Binder mutations against the NEURL1 NHR domain

The target is the NHR domain of the mouse E3 ubiquitin-protein ligase NEURL1.

Target sequence: TPLLFHPHTKGSQILMDLSHKAVKRQASFCNAITFSNRPVLIYEQVRLKITKKQCCWSGALRLGFTSKDPSRIHPDSLPKYACPDLVSQSGFWAKALPEEFANEGNIIAFWVDKKGRVFYRINESAAMLFFSGVRTVDPLWALVDVYGLTRGVQLLD

Starting minibinder sequence: GEAQLEAAKRELLRRIRELRRKVRRSGRELGLSKKNTRLLLKDIRELENFGRDASTMDDVEMNERQFRALVRNFKKLEAQ

The predicted pose of the binder on its target:
């Protein structure tokens, strides 16, 4: 199945398009955690175009993975932001993209390897290590927090 | 504790309200465009609402970072 945003389990400020590929934060700097609609494969690149930046807030999107099936998470239980609130819970791993990489039009790819290392790439750059420690024994869903100065993103094929 | 959280929230809200007054004055005095004044006031209102809803000291700290970012943006727009 194509990789889309989960249609139901999302932060209260998320506005999602009809294709479920694009999301935007409608207000504030937070309350915009999102997940993929299905598990990702090990090494599967999740590719996002940054579509909207809002210069008044600080910090950029958070990217990561969860072993918790979003269909089993009540949207009302989602915290305001992934870091530190969500990642303090078992089964959630995420880190902020450095602000200098979060410009509108940039394409960010991220993925996890067999050893639980998360890599990312900006546009056509070489892969860089983002963080490690993801447990890969269970299926993993992508996690995207449309936080701070990042106001909109779109999944790319 | 709870008393510490409420004191921190109260002080943050005071600073946010002060910023709102400064932005309104700058708009009236033409230090900001009408468009920029409207956008800043919208962001300030949103931050104030989030500040009232803060439930932990971490929330207050996050709000303070965002407050400082708004102050920087206000000063930047005034200098244009």
């Amino acid at each position: 199945t194509p990789l889309l945003f989960h249609p139901h389990t999302k932060g209260s400020q998320i506005l999602m398009d009809l294709s479920h590929k694009a999301v935007k934060r409608q207000a504030s700097f937070c309350n915009a955690i999102t997940f993929s609609n299905r598990p990702v494969l090990i090494y599967e690149q999740v590719r996002l175009k940054i579509t909207k930046k809002q210069c008044c807030w600080s910090g950029a999107l958070r990217l990561g993975f969860t072993s918790k099936d979003p269909s089993r998470i009540h949207p009302d239980s989602l915290p305001k932001y992934a870091c530190p609130d969500l990642v303090s819970q078992s089964g959630f791993w995420a880190k902020a993209l450095p602000e200098e990489f979060a410009n509108e039009g940039n394409i960010i790819a991220f993925w996890v390897d067999k050893k639980g290392r998360v890599f990312y790439r900006i546009n056509e750059s070489a892969a860089m290590l983002f963080f490690s420690g993801v447990r890969t024994v269970d299926p993993l869903w992508a996690l995207v927090d449309v936080y701070g100065l990042t106001r909109g993103v779109q999944l790319l094929d | 504790g709870e008393a510490q959280l409420e004191a921190a929230k109260r002080e943050l809200l005071r600073r946010i309200r002060e910023l709102r007054r400064k932005v309104r004055r700058s708009g009236r005095e033409l230090g900001l465009s009408k468009k920029n004044t409207r956008l800043l006031l919208k962001d300030i209102r949103e931050l104030e609402n989030f500040g009232r809803d803060a439930s932990t000291m971490d929330d207050v700290e996050m709000n303070e970072r965002q407050f400082r970012a708004l102050v920087r943006n206000f000063k930047k727009l005034e200098a244009q």

All structures and binding effects here are computed, not measured.

Is p.Asp59His good or bad for binding? In the starting binder, Asp59 on helix 3 forms a salt bridge with target Lys80 and hydrogen-bonds to target Tyr81, close to target Asp85.

Prediction: Good, by a wide margin, and this mutant becomes the running best. His59 rests against target Tyr81 and Asp85 and hydrogen-bonds to the latter. Replacing repulsion between two acids with a hydrogen bond probably outweighs the lost salt bridge.

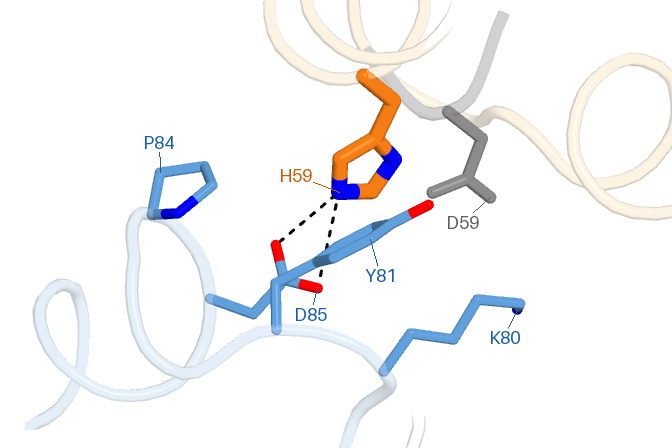
The p.Asp59His site, with the old side chain in gray, the new one in orange, and target Lys80, Tyr81, Pro84 and Asp85 in blue. In every panel, a dashed line is a polar contact in that particular model; the description keeps to bonds found in a majority of the models.

Is p.Lys42Val likely to hurt the interaction? Binder Lys42, on helix 2, has no lasting target contact in the running best.

Prediction: No, binding probably stays the same, and Lys42 is kept. Valine makes no lasting contact either, which may be why the swap matters little.

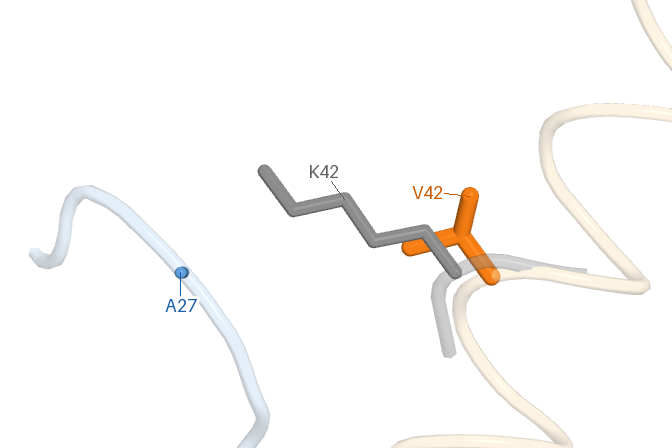
The p.Lys42Val site with target Ala27.

Does p.Glu46His outperform the running best? Binder Glu46, on helix 2, lies against target Ser28.

Prediction: No, it underperforms. The binder sits differently, with His46 just grazing target Asp85. Glutamate may help set the original orientation.

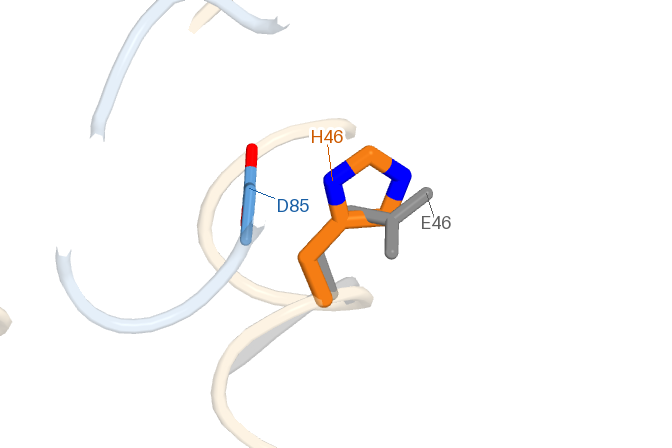
The p.Glu46His site with target Asp85, the old binder overlaid on the new pose.

In what direction, if any, would p.Gln66Leu move binding? Binder Gln66, on helix 3, touches target Phe29, Trp57 and Ser58, and hydrogen-bonds to the target's Ser58 backbone and Tyr147.

Prediction: Sharply downward. No reliable bound arrangement emerges. Leucine is similar in size, but its side chain cannot make either hydrogen bond, a likely cause of the loss.

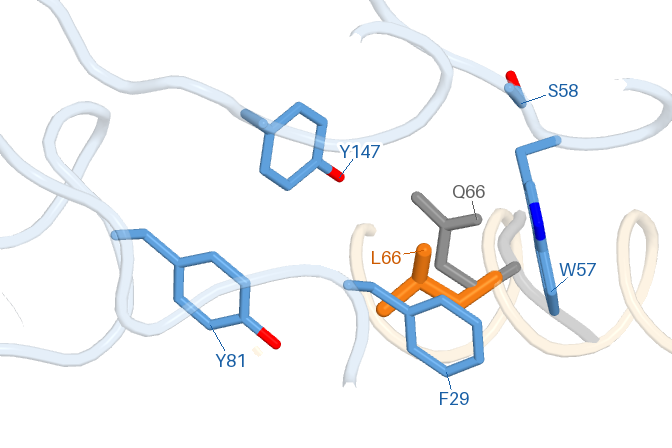
The p.Gln66Leu site with target Phe29, Trp57, Ser58 and Tyr147.

Are p.Asp43Val, p.Gln66Gly and p.Ala69Val together good or bad for binding? Binder Asp43 on helix 2 and Ala69 on helix 3 both touch target Trp57, as does Gln66.

Prediction: Very bad. The binder cannot be placed with confidence. Glycine removes the hydrogen-bonding side chain and may loosen the helix, although the valines could also contribute.

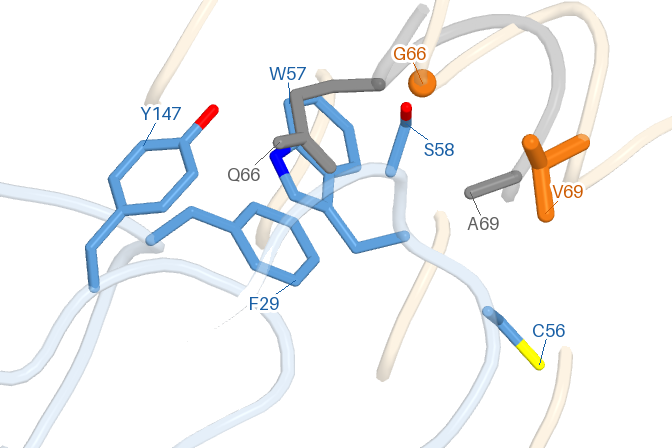
The p.Gln66Gly and p.Ala69Val sites with target Phe29, Trp57, Ser58 and Tyr147.

Is p.Gln66Met likely to hurt the interaction? It replaces the binder amide that bonds to target Ser58 and Tyr147.

Prediction: Yes, it likely does. Met66 still touches target Phe29, Trp57, Ser58 and Tyr147, but without the hydrogen bonds. Filling this space apparently does only part of glutamine's job.

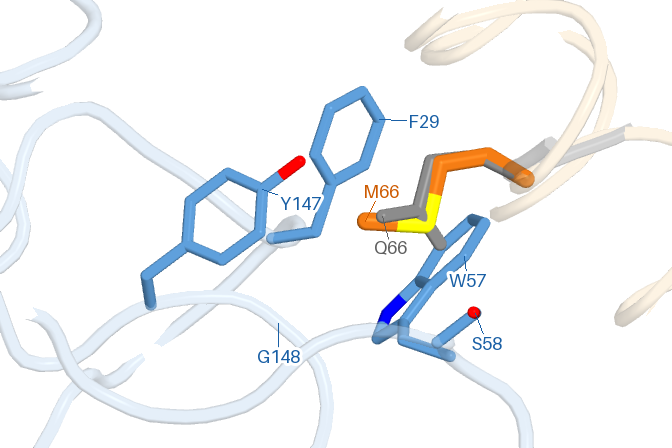
The p.Gln66Met site with target Phe29, Trp57, Ser58 and Tyr147.

Does p.Met62Trp outperform the running best? Binder Met62, on helix 3, lies against target Tyr81, Pro84 and Tyr147.

Prediction: No, it falls far short, with no dependable binding position. A large, rigid indole may not fit where flexible methionine does.

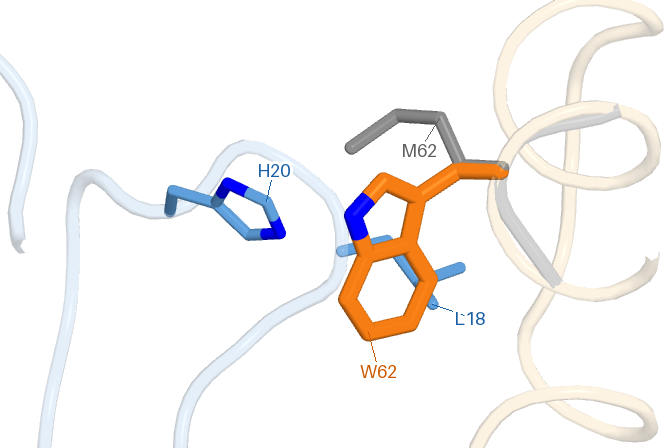
The p.Met62Trp site with target Leu18 and His20, the old binder overlaid on the new pose.

Which way, if at all, would p.Asp53Lys move binding? Binder Asp53, on helix 2, lightly brushes target Lys80.

Prediction: Steeply downward. Lys53 also only brushes target Lys80. Repulsion between the two positive charges is plausible, though such slight contact does not explain the size of the drop.

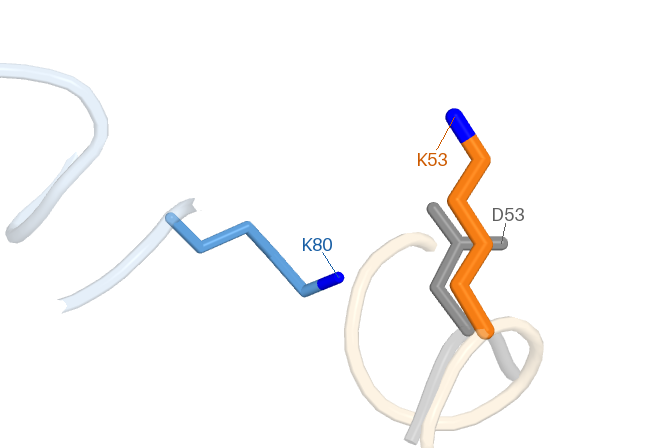
The p.Asp53Lys site with target Lys80.

Is p.Asn63Phe good or bad for binding? Binder Asn63, on helix 3, only just reaches target Phe29 and Tyr81.

Prediction: Bad. Phe63 settles against both rings, but binder Leu47, Phe50 and Met62 lose contact with target Phe29, Ser28 and Pro84, respectively. Although other contacts form, the added bulk seems to disturb its neighbors.

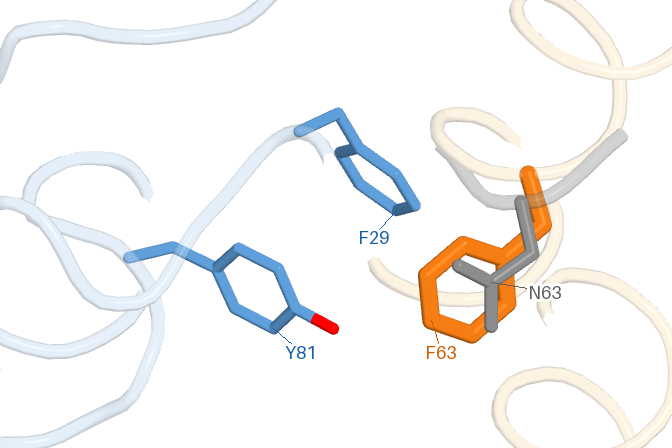
The p.Asn63Phe site with target Phe29 and Tyr81.

Is combining p.Asp43Leu, p.Gln66Met and p.Leu70Glu likely to hurt the interaction? All three original binder residues, including Leu70 on helix 3, touch target Trp57.

Prediction: Yes, severely, and no trustworthy complex emerges. The drop exceeds that of p.Gln66Met alone, perhaps because Glu70 puts a charge against a hydrophobic surface, but its effect cannot be separated from that of Leu43.

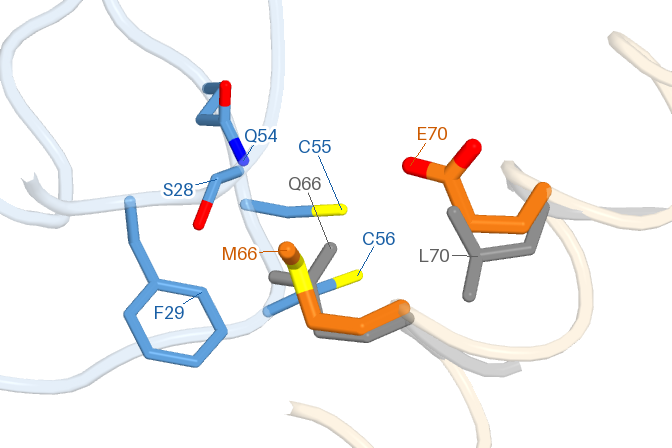
The p.Gln66Met and p.Leu70Glu sites with target Ser28, Phe29, Gln54 and Cys56, the old binder overlaid on the new pose.

Does the mutant with p.Glu46Thr, p.Asp58Leu and p.His59Arg outperform the running best? Binder Glu46 touches target Ser28, Asp58 on helix 3 touches target Pro84, and His59 meets target Tyr81 and Asp85.

Prediction: No, it underperforms. Thr46 and Leu58 keep the same partners, while Arg59 forms a salt bridge with target Asp85 but leaves target Tyr81. Binder Phe50 also loses target Lys80, and Met62 loses target Tyr147. The new charge pair may not repay the lost packing.

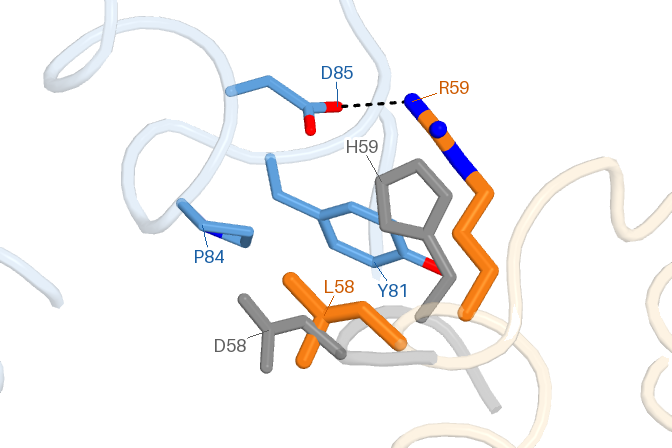
The p.His59Arg and p.Asp58Leu sites with target Tyr81, Pro84 and Asp85.

In what direction, if any, would p.Lys42Leu, p.Leu47Trp and p.Asn63Trp together move binding? Binder Lys42 has no regular partner, Leu47 on helix 2 touches target Phe29, and Asn63 grazes target Phe29 and Tyr81.

Prediction: Far downward, leaving the binder's placement uncertain. Two tryptophans near target Phe29 may overcrowd the interface, although neither is tested alone.

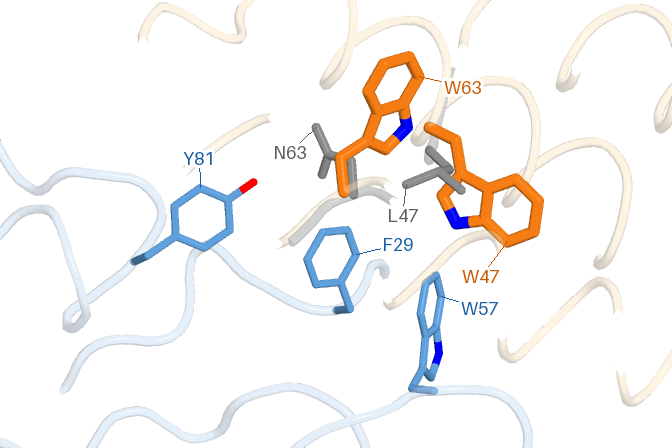
The p.Leu47Trp and p.Asn63Trp sites with target Phe29, Trp57 and Tyr81.

Are p.Phe50Glu, p.Met62Ile and p.Arg72Leu together good or bad for binding? Binder Phe50, on helix 2, touches target Ser28, Phe29, Cys30 and Lys80. On helix 3, Met62 meets target Tyr81, Pro84 and Tyr147, and Arg72 skims target Ser58.

Prediction: Very good, and all three join His59 in the running best. Glu50 stays against target Phe29 and Cys30 while adding a hydrogen bond to target Ser28 and a salt bridge with target Lys80. Ile62 touches only target Tyr81, and Leu72 has no lasting contact. The new polar bonds offer a plausible reason, but the gain belongs to the combination.

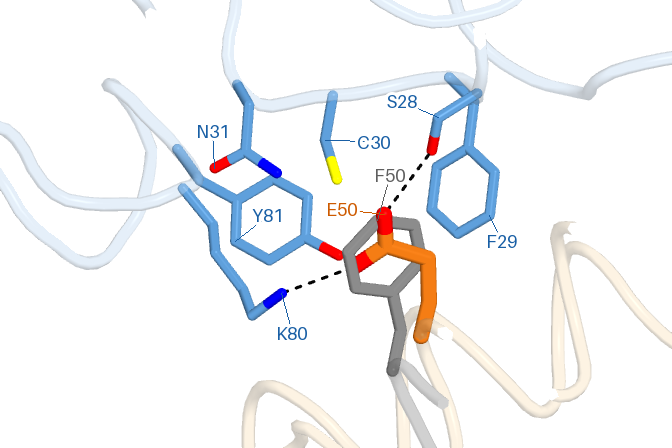
The p.Phe50Glu site with target Ser28, Phe29, Cys30 and Lys80.

Is p.Leu70Ile likely to hurt the interaction? Binder Leu70 rests on target Trp57.

Prediction: No, binding probably stays the same, and Leu70 remains. Ile70 meets the same ring, suggesting that either hydrophobic shape serves.

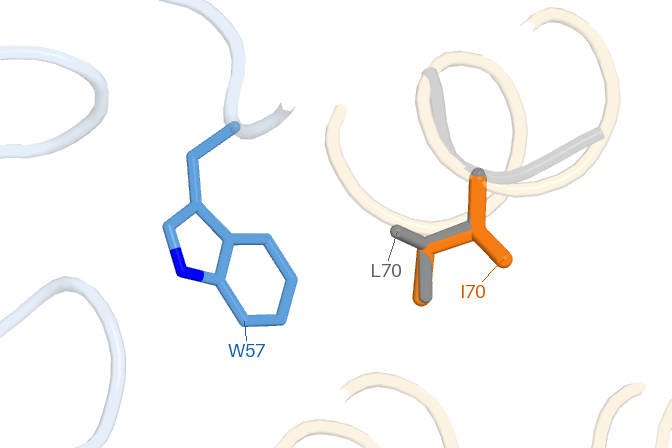
The p.Leu70Ile site with target Trp57.

Does p.Asp53Gln outperform the running best? Binder Asp53 now lies against target Lys80 and forms a salt bridge with it.

Prediction: No, they perform alike, so Asp53 stays. Gln53 hydrogen-bonds to target Lys80. Taken with p.Asp53Lys, this suggests that a neutral acceptor is sufficient here while a positive charge is unwelcome.

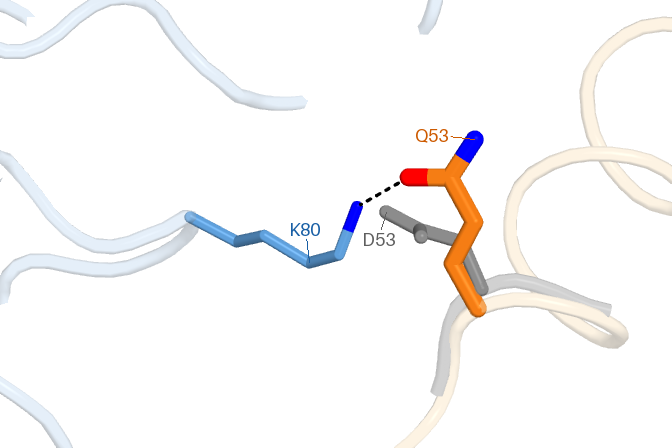
The p.Asp53Gln site with target Lys80.

Which way, if at all, would p.Leu47Ile, p.Glu50Gln and p.His59Tyr together move binding? Binder Leu47 touches target Phe29 and Trp57, Glu50 bonds to target Ser28 and Lys80, and His59 meets target Lys80, Tyr81 and Asp85.

Prediction: Downward. Tyr59 preserves histidine's contacts, but Ile47 loses target Trp57. Gln50 loses target Ser28 and Cys30, and holds target Lys80 by a hydrogen bond in place of a salt bridge. These helix 2 losses may be responsible, though no mutation is isolated.

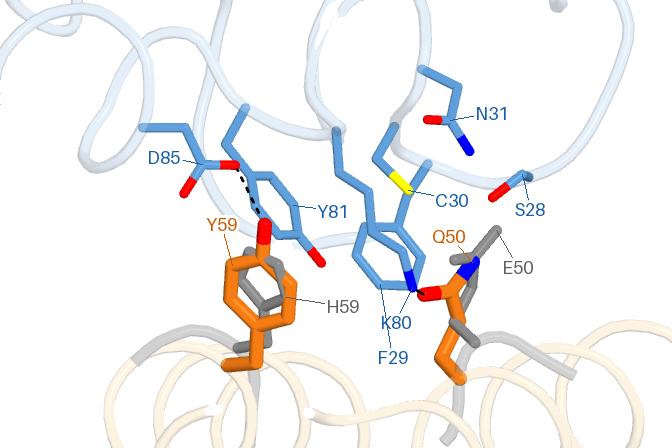
The p.Glu50Gln and p.His59Tyr sites with target Ser28, Phe29, Lys80, Tyr81 and Asp85.

Is p.Asp43Phe good or bad for binding? Binder Asp43 sits against target Trp57.

Prediction: Slightly good, and this mutant becomes the running best. Phe43 spreads across target Gln54, Cys56 and Trp57, while binder Ala69 reaches target Ser58 and Leu70 reaches target Cys56. An aromatic ring probably suits this largely nonpolar patch better than a carboxylate.

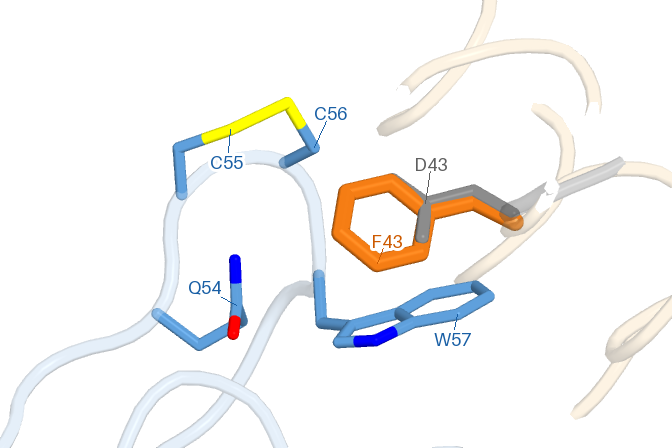
The p.Asp43Phe site with target Gln54, Cys55, Cys56 and Trp57.

Is p.Gly31Lys likely to hurt the interaction? Gly31 lies in a binder loop and has no sustained target contact.

Prediction: Yes, greatly, with no convincing bound arrangement. Interface contacts do not explain this. Glycine may allow a backbone turn that the binder's fold needs.

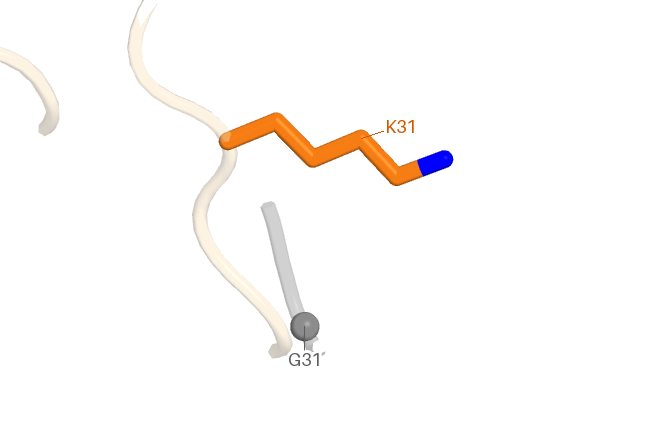
The p.Gly31Lys site, with the old binder overlaid on the new pose.

Does p.Asp53Glu outperform the running best? Binder Asp53 forms a salt bridge with target Lys80.

Prediction: No, they perform alike, and Asp53 is retained. Glu53 keeps the salt bridge, so the extra length appears to matter little.

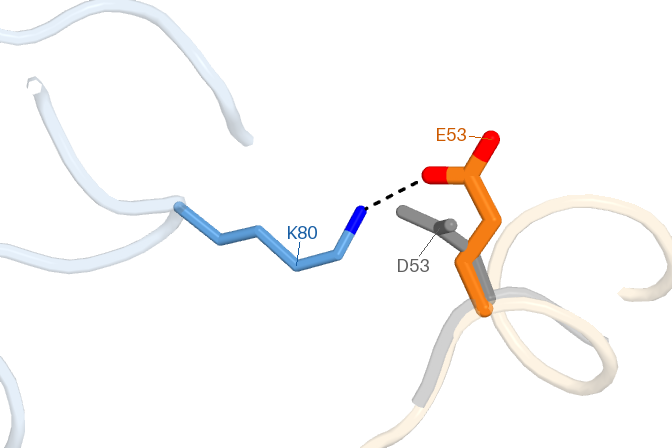
The p.Asp53Glu site with target Lys80.

The best design overall carries p.Asp43Phe, p.Phe50Glu, p.Asp59His, p.Met62Ile and p.Arg72Leu. It is predicted to bind far better than the starting design, with a confidently modelled interface.

Final sequence: GEAQLEAAKRELLRRIRELRRKVRRSGRELGLSKKNTRLLLKFIRELENEGRDASTMDHVEINERQFRALVLNFKKLEAQ

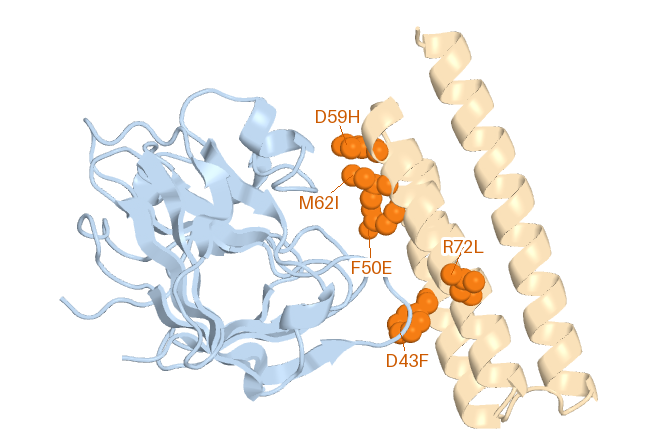
The whole final complex, with the target in pale blue, the binder in pale orange and the side chains that differ from the start as orange spheres.

The predictions favor a binder whose helices 2 and 3 match the chemistry of the target's loops patch by patch. Around target Phe29, Cys56 and Trp57, they favor hydrophobic binder residues: Phe43, Leu47, and leucine or isoleucine at 70. Beside these, binder Gln66 supplies hydrogen bonds to target Ser58 and Tyr147 that nonpolar packing does not seem to replace.

Near target Lys80, the favored binder has Glu50, supported only as part of a combination, and an acid or glutamine at 53. Binder His59 suits target Tyr81 and Asp85, Glu46 suits target Ser28, and a medium-sized hydrophobic residue at 62 covers target Tyr81.

On the binder, the predictions argue against aspartate at 59, lysine at 53, histidine at 46, bulky aromatics at 62 or 63, any loss of the Gln66 amide, and lysine in place of the loop's Gly31.